# Substitutions in a minibinder against a Burkholderiales solute-binding protein

A tryptophan, with its broad indole ring, marks one end of the site examined here, on the solute-binding protein family 3/N-terminal domain-containing protein from Burkholderiales. Along the same helical stretch, alanine, leucine and valine provide a nonpolar surface bordered by arginine and glutamine. All structures and effects on binding described below were predicted by computation, and none was measured.

Target sequence: MLSPLSLLRLSLTCLALAFLPASACELRVRWNPDPPYSMRDGQGHLIGMQTELVERTLERMQCRAVWVELPWARALVELQAGRLDLLPGALRRPEREAYAHWVEQHIAVANRLFVRAGREADFASATRLKEAWRQGLKLGVQIGVVYGPDYAELLADPAFRATLTQASARRSLWQMLEIGRVDGVLASEATARWELGELGLAGRIVPTSVVVPHEPAQLMFSRRSVDAALVQRYREASEALERDGTQASIVRRYLGD

Starting design, a 63-residue minibinder: MDEEEEKIYQKLKSAYENGEGDKEELKKLIEKLVESEDEEMEDLKEYKSVEEIILYLKAYFER

Predicted starting complex, target first:
């Protein structure tokens, strides 16, 4: 005869097995130092706007990130091979369709013209880079940076190229702007706010109405290591964070609104 | 970005995508890139297939 205690222990054992977690959902996610999107704080913790968005989205779908620091070119190879699962900040390209699933991030991405405070009126009637250039803009640019299609189109014009001042680092461009060697510098608002804050230039260099749209980056998942059902769960979780204000709150914290 | 490196890359890319480069020509072009002064080209030694090398170079030169 089975004792009541033996039946209870068998039931608890079956219940415990029924509640054993499925294999933990972990995604290997690429990051690189790119303040304020991804970066380490003073205590070595990985933080940043993109970092938090990914972490909060994965948490909502009961997954977690395993962060892997990789240069861009290596990250793309590892993703194609299925040794990396998620690559944020990727541009969608036809050749990448064969090995990737995509999730859009609905965050406006554009470079904006920054000028010394008080000079924004000089370009108040301009909303595009060509208009600002026609109004006499002397632009500082970082060597090797493509700021967007408007800038790329203007680079074909030798007259435009002749007006550029070039530097190897954007930090140098902010300093040139402060002392009046250039009239303006292009950067995203997030990057500019971070760098100007670090340089003690917040409020002294300000954005204008001039925008250079940039192709929006997306989240790129490996087809080899991540199935379409998981990508769909991520999409739904990401959209939920958008609807409930979590995304806006994270973005605001890094943009300082 | 080294102009000579990009020239070698474009030749390698064209040969690979057209299926026209013989195995020895592709190997020589890759070796020229590895032997450049650019430390990022040394990463190519970590990849053994031409497909991975081309993907790396596309990401490096074209993003």
């Amino acid at each position: 005869m089975l004792s009541p205690l033996s039946l209870l222990r068998l039931s608890l054992t079956c219940l415990a097995l029924a509640f054993l977690p499925a294999s933990a959902c972990e995604l290997r996610v690429r990051w690189n130092p790119d303040p304020p999107y991804s970066m380490r704080d003073g205590q070595g913790h990985l933080i940043g706007m993109q970092t938090e968005l990914v972490e909060r989205t994965l948490e909502r779908m009961q997954c977690r990130a395993v962060w892997v620091e990789l240069p861009w070119a290596r990250a793309l190879v590892e993703l194609q091979a299925g040794r990396l699962d998620l690559l944020p900040g990727a541009l969608r390209r036809p050749e990448r369709e064969a090995y990737a699933h995509w999730v859009e991030q609905h965050i406006a991405v554009a470079n904006r013209l920054f000028v010394r405070a008080g000079r924004e009126a000089d370009f108040a009637s301009a909303t595009r880079l060509k208009e600002a250039w026609r109004q006499g803009l002397k632009l500082g640019v970082q060597i090797g940076v493509v700021y967007g299609p408007d800038y790329a189109e203007l680079l074909a014009d030798p007259a435009f190229r002749a007006t550029l001042t070039q530097a190897s680092a954007r930090r140098s461009l902010w300093q040139m702007l402060e002392i009046g060697r250039v009239d303006g510098v292009l950067a995203s608002e997030a990057t500019a706010r971070w760098e100007l804050g670090e340089l003690g230039l917040a409020g002294r260099i300000v954005p204008t109405s001039v925008v250079v749209p940039h192709e929006p980056a997306q989240l790129m998942f490996s087809r080899r290591s991540v199935d379409a059902a998981l990508v769909q769960r991520y999409r739904e979780a990401s959209e939920a964070l958008e609807r409930d204000g979590t995304q806006a709150s994270i973005v605001r914290r890094y943009l300082g609104d | 970005m080294d102009e000579e490196e990009e020239k070698i890359y474009q030749k390698l890319k064209s040969a690979y995508e057209n299926g026209e480069g013989d195995k020895e020509e592709l190997k020589k072009l890759i070796e020229k890139l590895v032997e450049s002064e650019d430390e990022e080209m040394e990463d190519l030694k970590e990849y053994k297939s031409v497909e991975e090398i081309i993907l790396y170079l596309k990401a490096y030169f074209e993003r």

The starting binder engaged the target mainly through its fourth helix. Its Glu52, Leu55 and Tyr56, together with Tyr47 in the preceding loop, gathered around target Val77, while its Ala59 rested on target Ala73 and Leu76. Binder Glu46 and Glu52 formed salt bridges with target Arg74 and Arg83, respectively, and a backbone hydrogen bond linked binder Arg63 to target Arg96. Each variant was made by substitution in the best design so far.

## 1. Binder positions 52 and 59

Leucine in place of Glu52 and tyrosine in place of Ala59 gave a far lower predicted affinity, and no reliable pose emerged. Leucine could not keep the glutamate's salt bridge with target Arg83, and a tyrosine ring may have been too large for the space against target Ala73 and Leu76. Either could have been responsible.

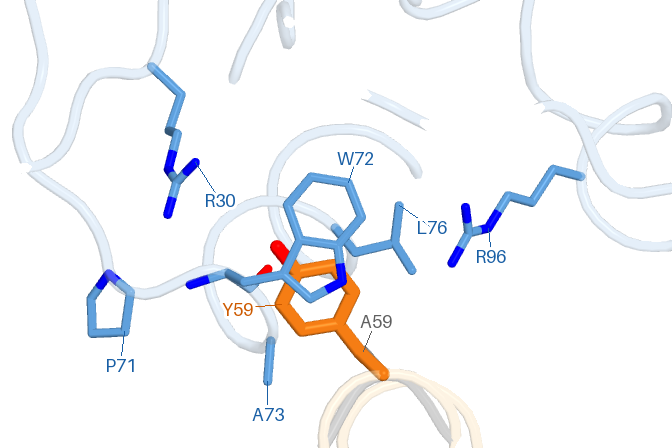
Tyrosine (orange) in place of Ala59 (gray), overlaid on the earlier pose, with target residues including Trp72, Ala73 and Leu76 in blue. The close-ups each come from a single predicted structure, whose polar contacts are dashed; the discussion ignores those that don't recur across predictions.

## 2. Binder positions 56 and 63

With threonine in place of both Tyr56 and Arg63, predicted affinity was much lower, and the binder could not be placed with confidence. Tyr56 had covered target Ala73, Arg74 and Val77, a span probably beyond a short, branched side chain. Any cost at position 63, near target Arg96, could not be separated from this.

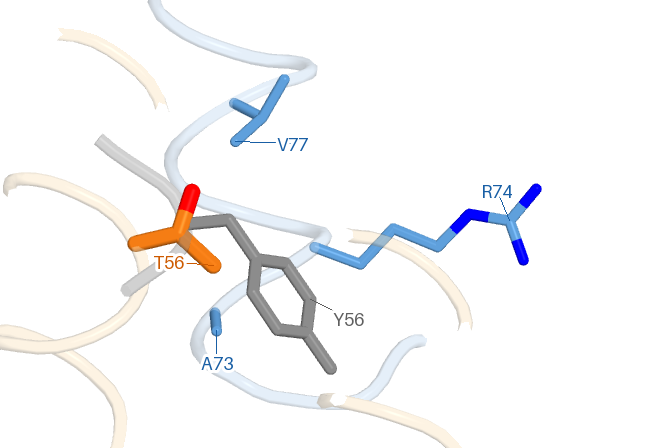
Threonine in place of Tyr56, with target Ala73, Arg74 and Val77.

## 3. Binder position 56

Glutamate in place of Tyr56 lowered predicted affinity sharply. Although a carboxylate could in principle pair with target Arg74, no dependable complex was obtained. The ring's packing across target Ala73, Arg74 and Val77 seemed to matter more than a complementary charge.

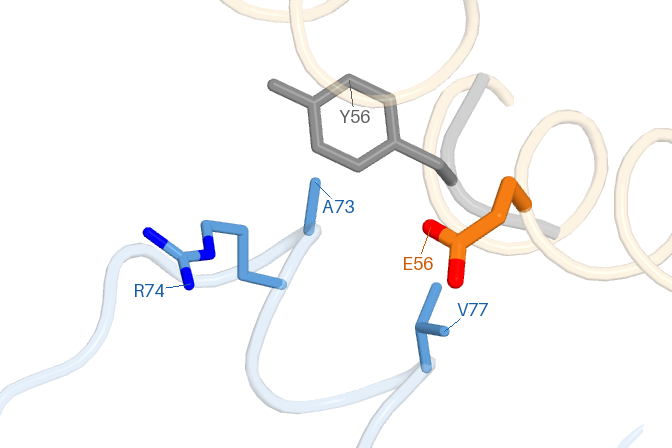
Glutamate in place of Tyr56, overlaid on the earlier pose beside target Ala73, Arg74 and Val77.

## 4. Binder positions 56 and 59

A variant with glutamine in place of Tyr56 and methionine in place of Ala59 had far lower predicted affinity. Its orientation on the target was uncertain. Glutamine offered no aromatic face to target Ala73, Arg74 and Val77, and methionine may have crowded target Ala73 and Leu76.

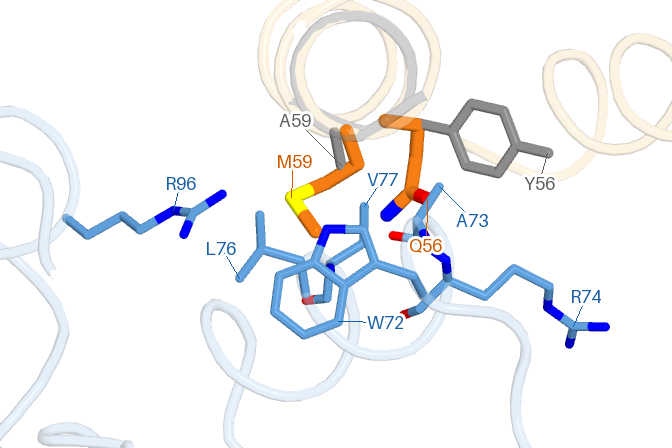
Methionine in place of Ala59 and glutamine in place of Tyr56, overlaid on the earlier pose near target Ala73, Arg74 and Leu76.

## 5. Binder position 55

Isoleucine in place of Leu55 gave a higher predicted affinity, and this variant became the best design so far. Leucine had touched target Val77 and Gln80; isoleucine kept both contacts and added target Leu76 and Tyr99. The two side chains are nonpolar isomers, so the gain probably came from shape, with branching nearer the backbone fitting this surface more closely.

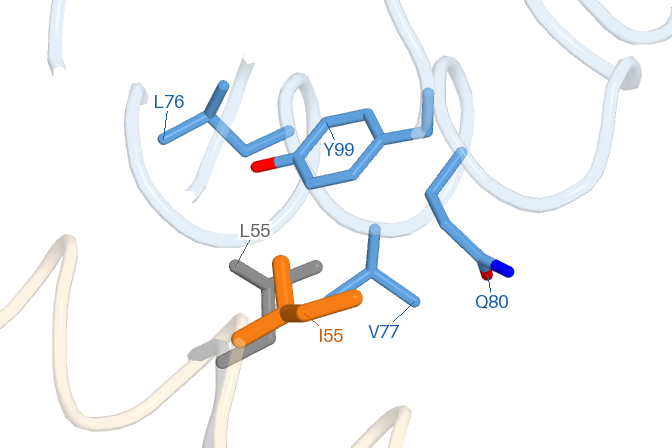
Isoleucine in place of Leu55, with target Leu76, Val77, Gln80 and Tyr99.

## 6. Binder positions 47 and 55

Glutamine in place of Tyr47, combined with leucine in place of Ile55, left predicted affinity far lower and the pose unresolved. Restoring leucine presumably gave up the added packing against target Leu76 and Tyr99. The starting design had docked with that leucine, however, which suggested that removing the Tyr47 ring from target Val77 also contributed.

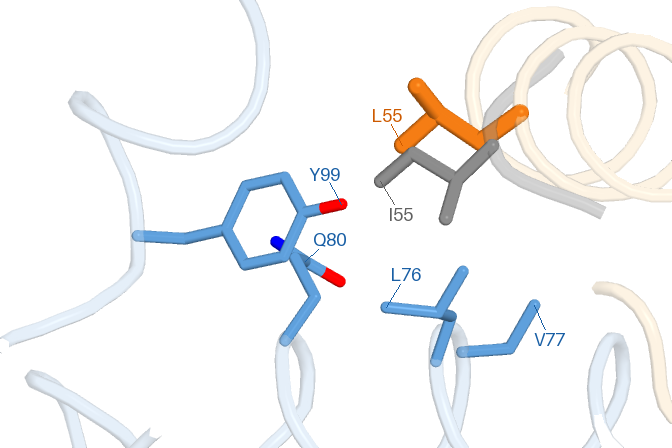
Leucine in place of Ile55, overlaid on the earlier pose against target Leu76, Val77, Gln80 and Tyr99.

## 7. Binder positions 59 and 62

When isoleucine was put in place of Ala59 and arginine in place of Glu62, predicted affinity fell steeply. No trustworthy pose was found. Glu62 had made no persistent contact with the target, so crowding of target Ala73 and Leu76 by isoleucine was the simpler explanation, although added positive charge near an arginine-rich site could also have hurt.

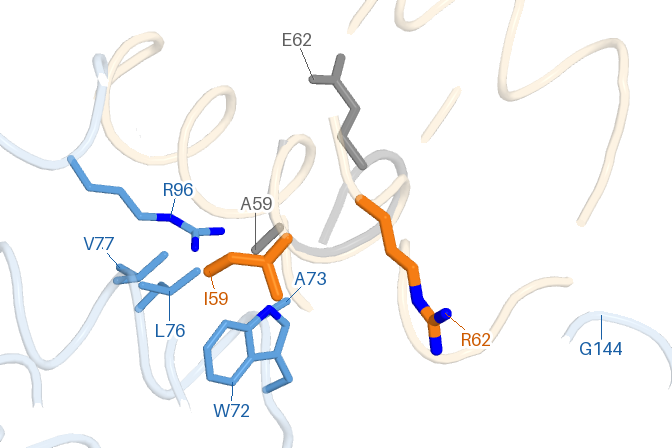
Isoleucine in place of Ala59 and arginine in place of Glu62, overlaid on the earlier pose near target Trp72, Ala73, Leu76 and Arg96.

## 8. Binder position 56

Glutamate in place of Tyr56, now in the design carrying Ile55, again gave far lower predicted affinity and no settled pose. The broader packing of the neighbouring isoleucine apparently could not compensate for losing the ring from target Ala73, Arg74 and Val77.

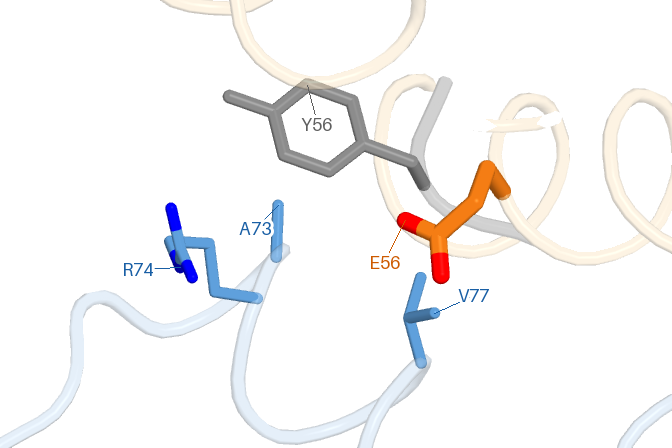
Glutamate in place of Tyr56, superimposed on the earlier pose with target Ala73, Arg74 and Val77.

## 9. Binder positions 26 and 43

With isoleucine in place of both Leu26 and Asp43, predicted affinity was higher, and both substitutions were carried forward. Asp43, in the third helix, had lain against target Arg74 and formed a salt bridge with it. Isoleucine kept only the packing, and binder Glu46 also lost its bridge to Arg74. Nonpolar contact with the arginine's long side chain may have been worth more than these ion pairs. Position 26, in the second helix, had no lasting target contact before or after, but an effect through the binder's fold could not be excluded.

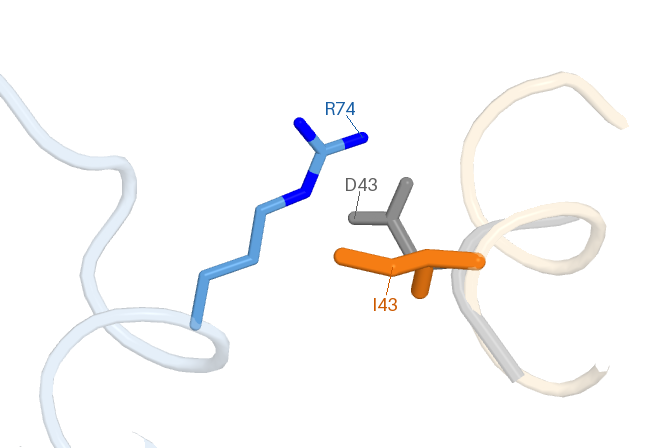
Isoleucine in place of Asp43, with target Arg74.

## 10. Binder positions 52 and 55

Glutamine in place of Glu52 and lysine in place of Ile55 produced a large drop in predicted affinity, without a credible docked arrangement. Glutamine removed the charge that had paired with target Arg83. Lysine introduced a charge where isoleucine had met target Leu76, Val77 and Gln80, probably a poor match for that largely nonpolar patch.

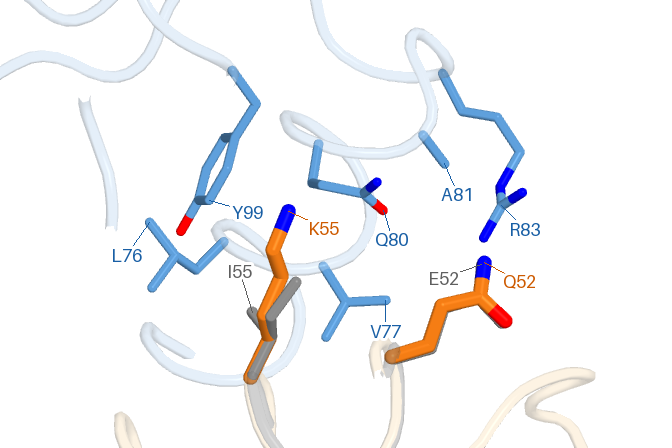
Lysine in place of Ile55 and glutamine in place of Glu52, overlaid on the earlier pose near target Leu76, Val77, Gln80 and Arg83.

## 11. Binder positions 6 and 59

Leucine in place of Glu6 and glycine in place of Ala59 gave a far higher predicted affinity, and both entered the best design so far. Alanine had pressed against target Ala73 and Leu76, whereas glycine only grazed these residues and Trp72. Meanwhile, binder Arg63 gained a backbone hydrogen bond with target Trp72. Removing the methyl group may have let the end of the helix settle closer, outweighing glycine's usual cost to helix stability. Position 6, in the first helix, stayed out of regular contact with the target, but its contribution was not tested separately.

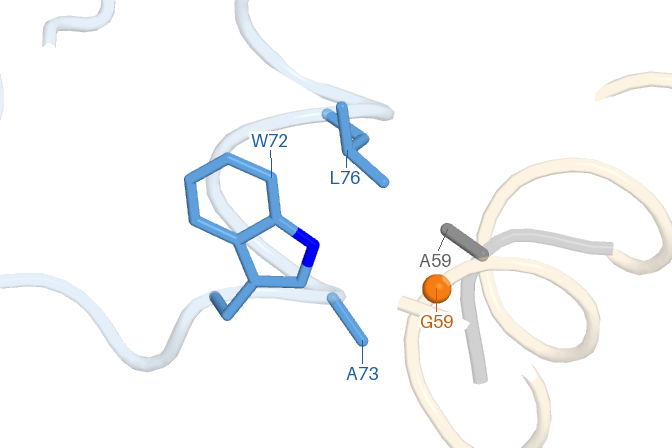
Glycine in place of Ala59, with target Trp72, Ala73 and Leu76.

## 12. Binder position 47

Leucine in place of Tyr47 lowered predicted affinity. Tyrosine had rested against target Val77, which leucine only brushed. Nonpolar character alone thus seemed insufficient, perhaps because reaching the target from this loop required the length and breadth of the ring.

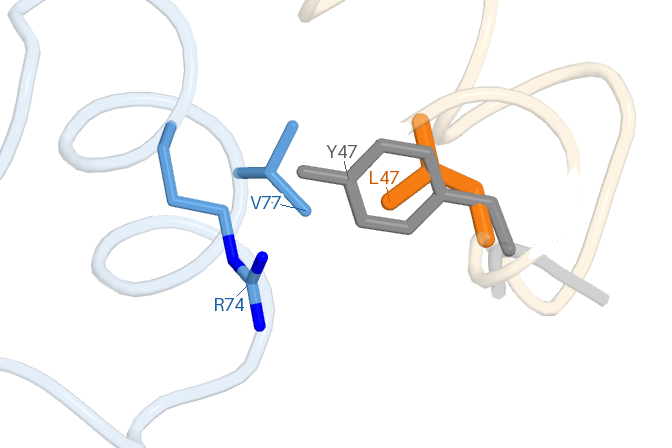
Leucine in place of Tyr47, with target Arg74 and Val77.

## 13. Binder positions 47 and 52

For methionine in place of Tyr47 together with threonine in place of Glu52, predicted affinity was far lower and the binding mode undetermined. Both original residues had contacted target Val77. A flexible chain at one position and a shorter one at the other may have left that valine poorly covered.

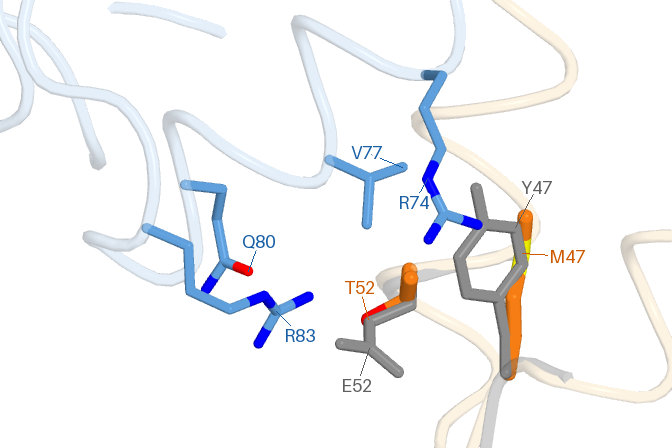
Threonine in place of Glu52 and methionine in place of Tyr47, overlaid on the earlier pose near target Arg74, Val77, Gln80 and Arg83.

## 14. Binder positions 56 and 63

Valine in place of both Tyr56 and Arg63 greatly lowered predicted affinity, leaving no reliable model of the complex. By this stage Tyr56 lay on target Ala73 and Arg74, while Arg63 leaned on target Trp72 and shared backbone hydrogen bonds with Trp72 and Arg96. Valine was probably too short to reproduce the packing at either position.

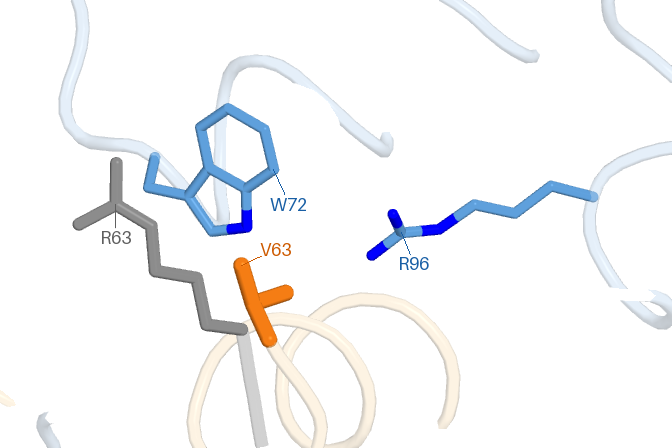
Valine in place of Arg63, with target Trp72 and Arg96.

## 15. Binder positions 47 and 59

Aspartate in place of Tyr47 and phenylalanine in place of Gly59 made predicted affinity much lower, and the variant had no well-defined pose. Aspartate offered a short, charged group to nonpolar target Val77. Phenylalanine added a ring where even glycine had skimmed target Trp72, Ala73 and Leu76, making a clash plausible.

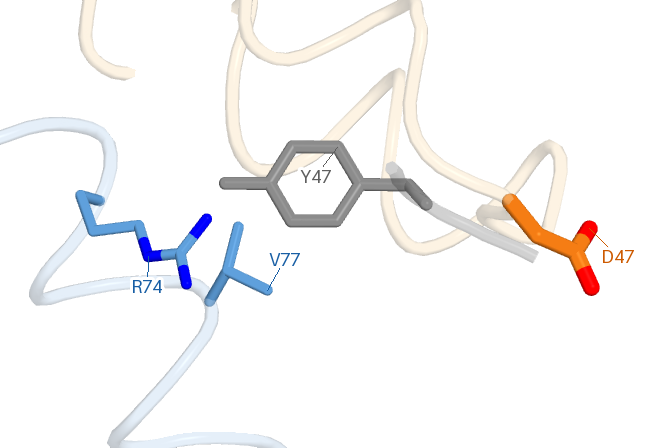
Aspartate in place of Tyr47, with target Arg74 and Val77.

## 16. Binder positions 59 and 63

The variant with tyrosine in place of both Gly59 and Arg63 had far lower predicted affinity and could not be docked convincingly. Bulk at position 59 may again have held the helix away from target Ala73 and Leu76, while replacing the arginine may have disturbed its contacts with target Trp72 and Arg96.

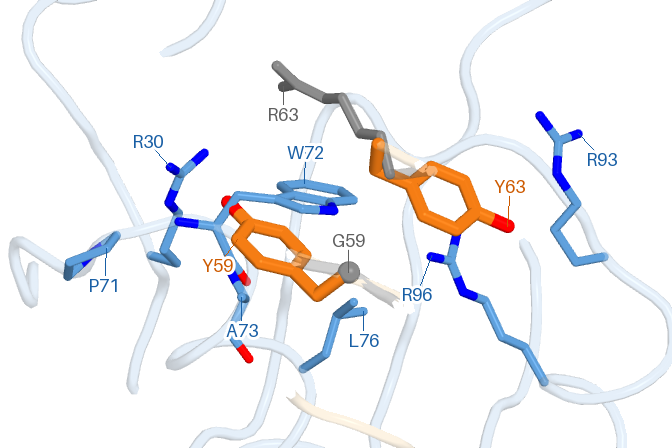
Tyrosine in place of Arg63 and Gly59, overlaid on the earlier pose near target Trp72, Ala73, Leu76 and Arg96.

## 17. Binder positions 56 and 63

With leucine in place of Tyr56 and serine in place of Arg63, predicted affinity was far lower, and the binder's placement was unclear. Leucine, though nonpolar, lacked the flat face that had covered target Ala73 and Arg74, and serine had little to lay against target Trp72. Either loss could have explained the result.

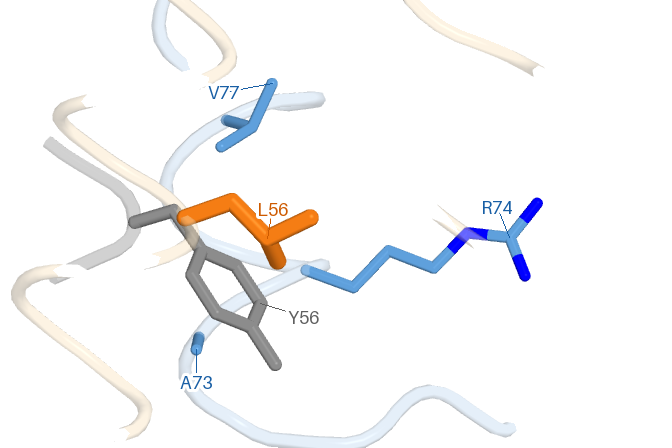
Leucine in place of Tyr56, with target Ala73, Arg74 and Val77.

## 18. Binder position 47

Isoleucine in place of Tyr47 gave a much lower predicted affinity and no dependable pose, consistent with a need for the ring against target Val77. The contacts did not explain why isoleucine fared worse here than leucine.

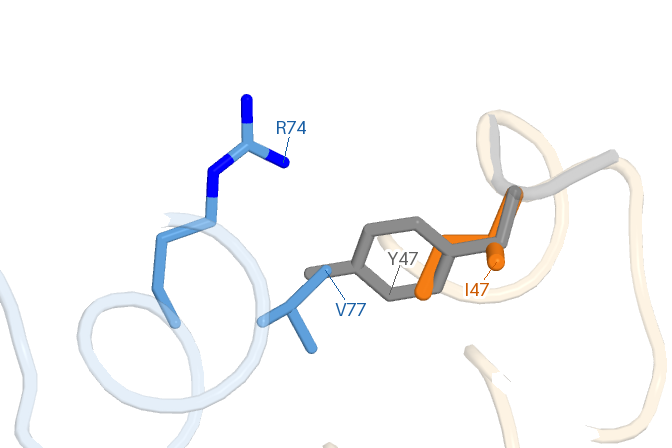
Isoleucine in place of Tyr47, overlaid on the earlier pose beside target Arg74 and Val77.

## The resulting design and the preferences of the site

Variant 11 was the best design overall, with far higher predicted affinity than the start. It carried leucine in place of Glu6, isoleucine in place of Leu26, Asp43 and Leu55, and glycine in place of Ala59. Its interface was modelled with confidence.

Final design: MDEEELKIYQKLKSAYENGEGDKEEIKKLIEKLVESEDEEMEILKEYKSVEEIIIYLKGYFER

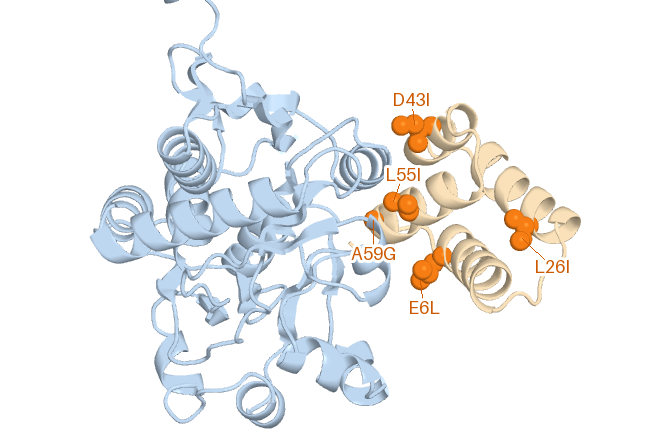
The whole final complex, with the target in pale blue, the binder in pale orange and side chains that differ from the start as orange spheres.

The predictions favored close packing along the target helix from Trp72 to Gln80. On the binder, they favored tyrosine at position 47 against target Val77, tyrosine at 56 over target Ala73 and Arg74, and isoleucine at 55 against target Leu76, Val77, Gln80 and Tyr99. Single substitutions supported each of these choices.

The other preferences rested on paired substitutions and were less certain: glycine at binder position 59, nonpolar isoleucine at 43 beside target Arg74, glutamate at 52 against target Val77, and a long arginine at 63 meeting target Trp72 and Arg96. Fit appeared to count for more than charge pairing. The final interface retained none of the starting salt bridges, and it tolerated binder Arg63 near target Arg30 and binder Glu62 near target Glu95, against which binder Lys58 packed.

The predictions disfavored exchanging either tyrosine for a polar or aliphatic residue, and likewise every variant with a charge at position 55 or anything larger than alanine at 59. They favored a binder that laid two aromatic rings and a branched nonpolar side chain on the target helix, with as little bulk as possible opposite target Ala73 and Leu76.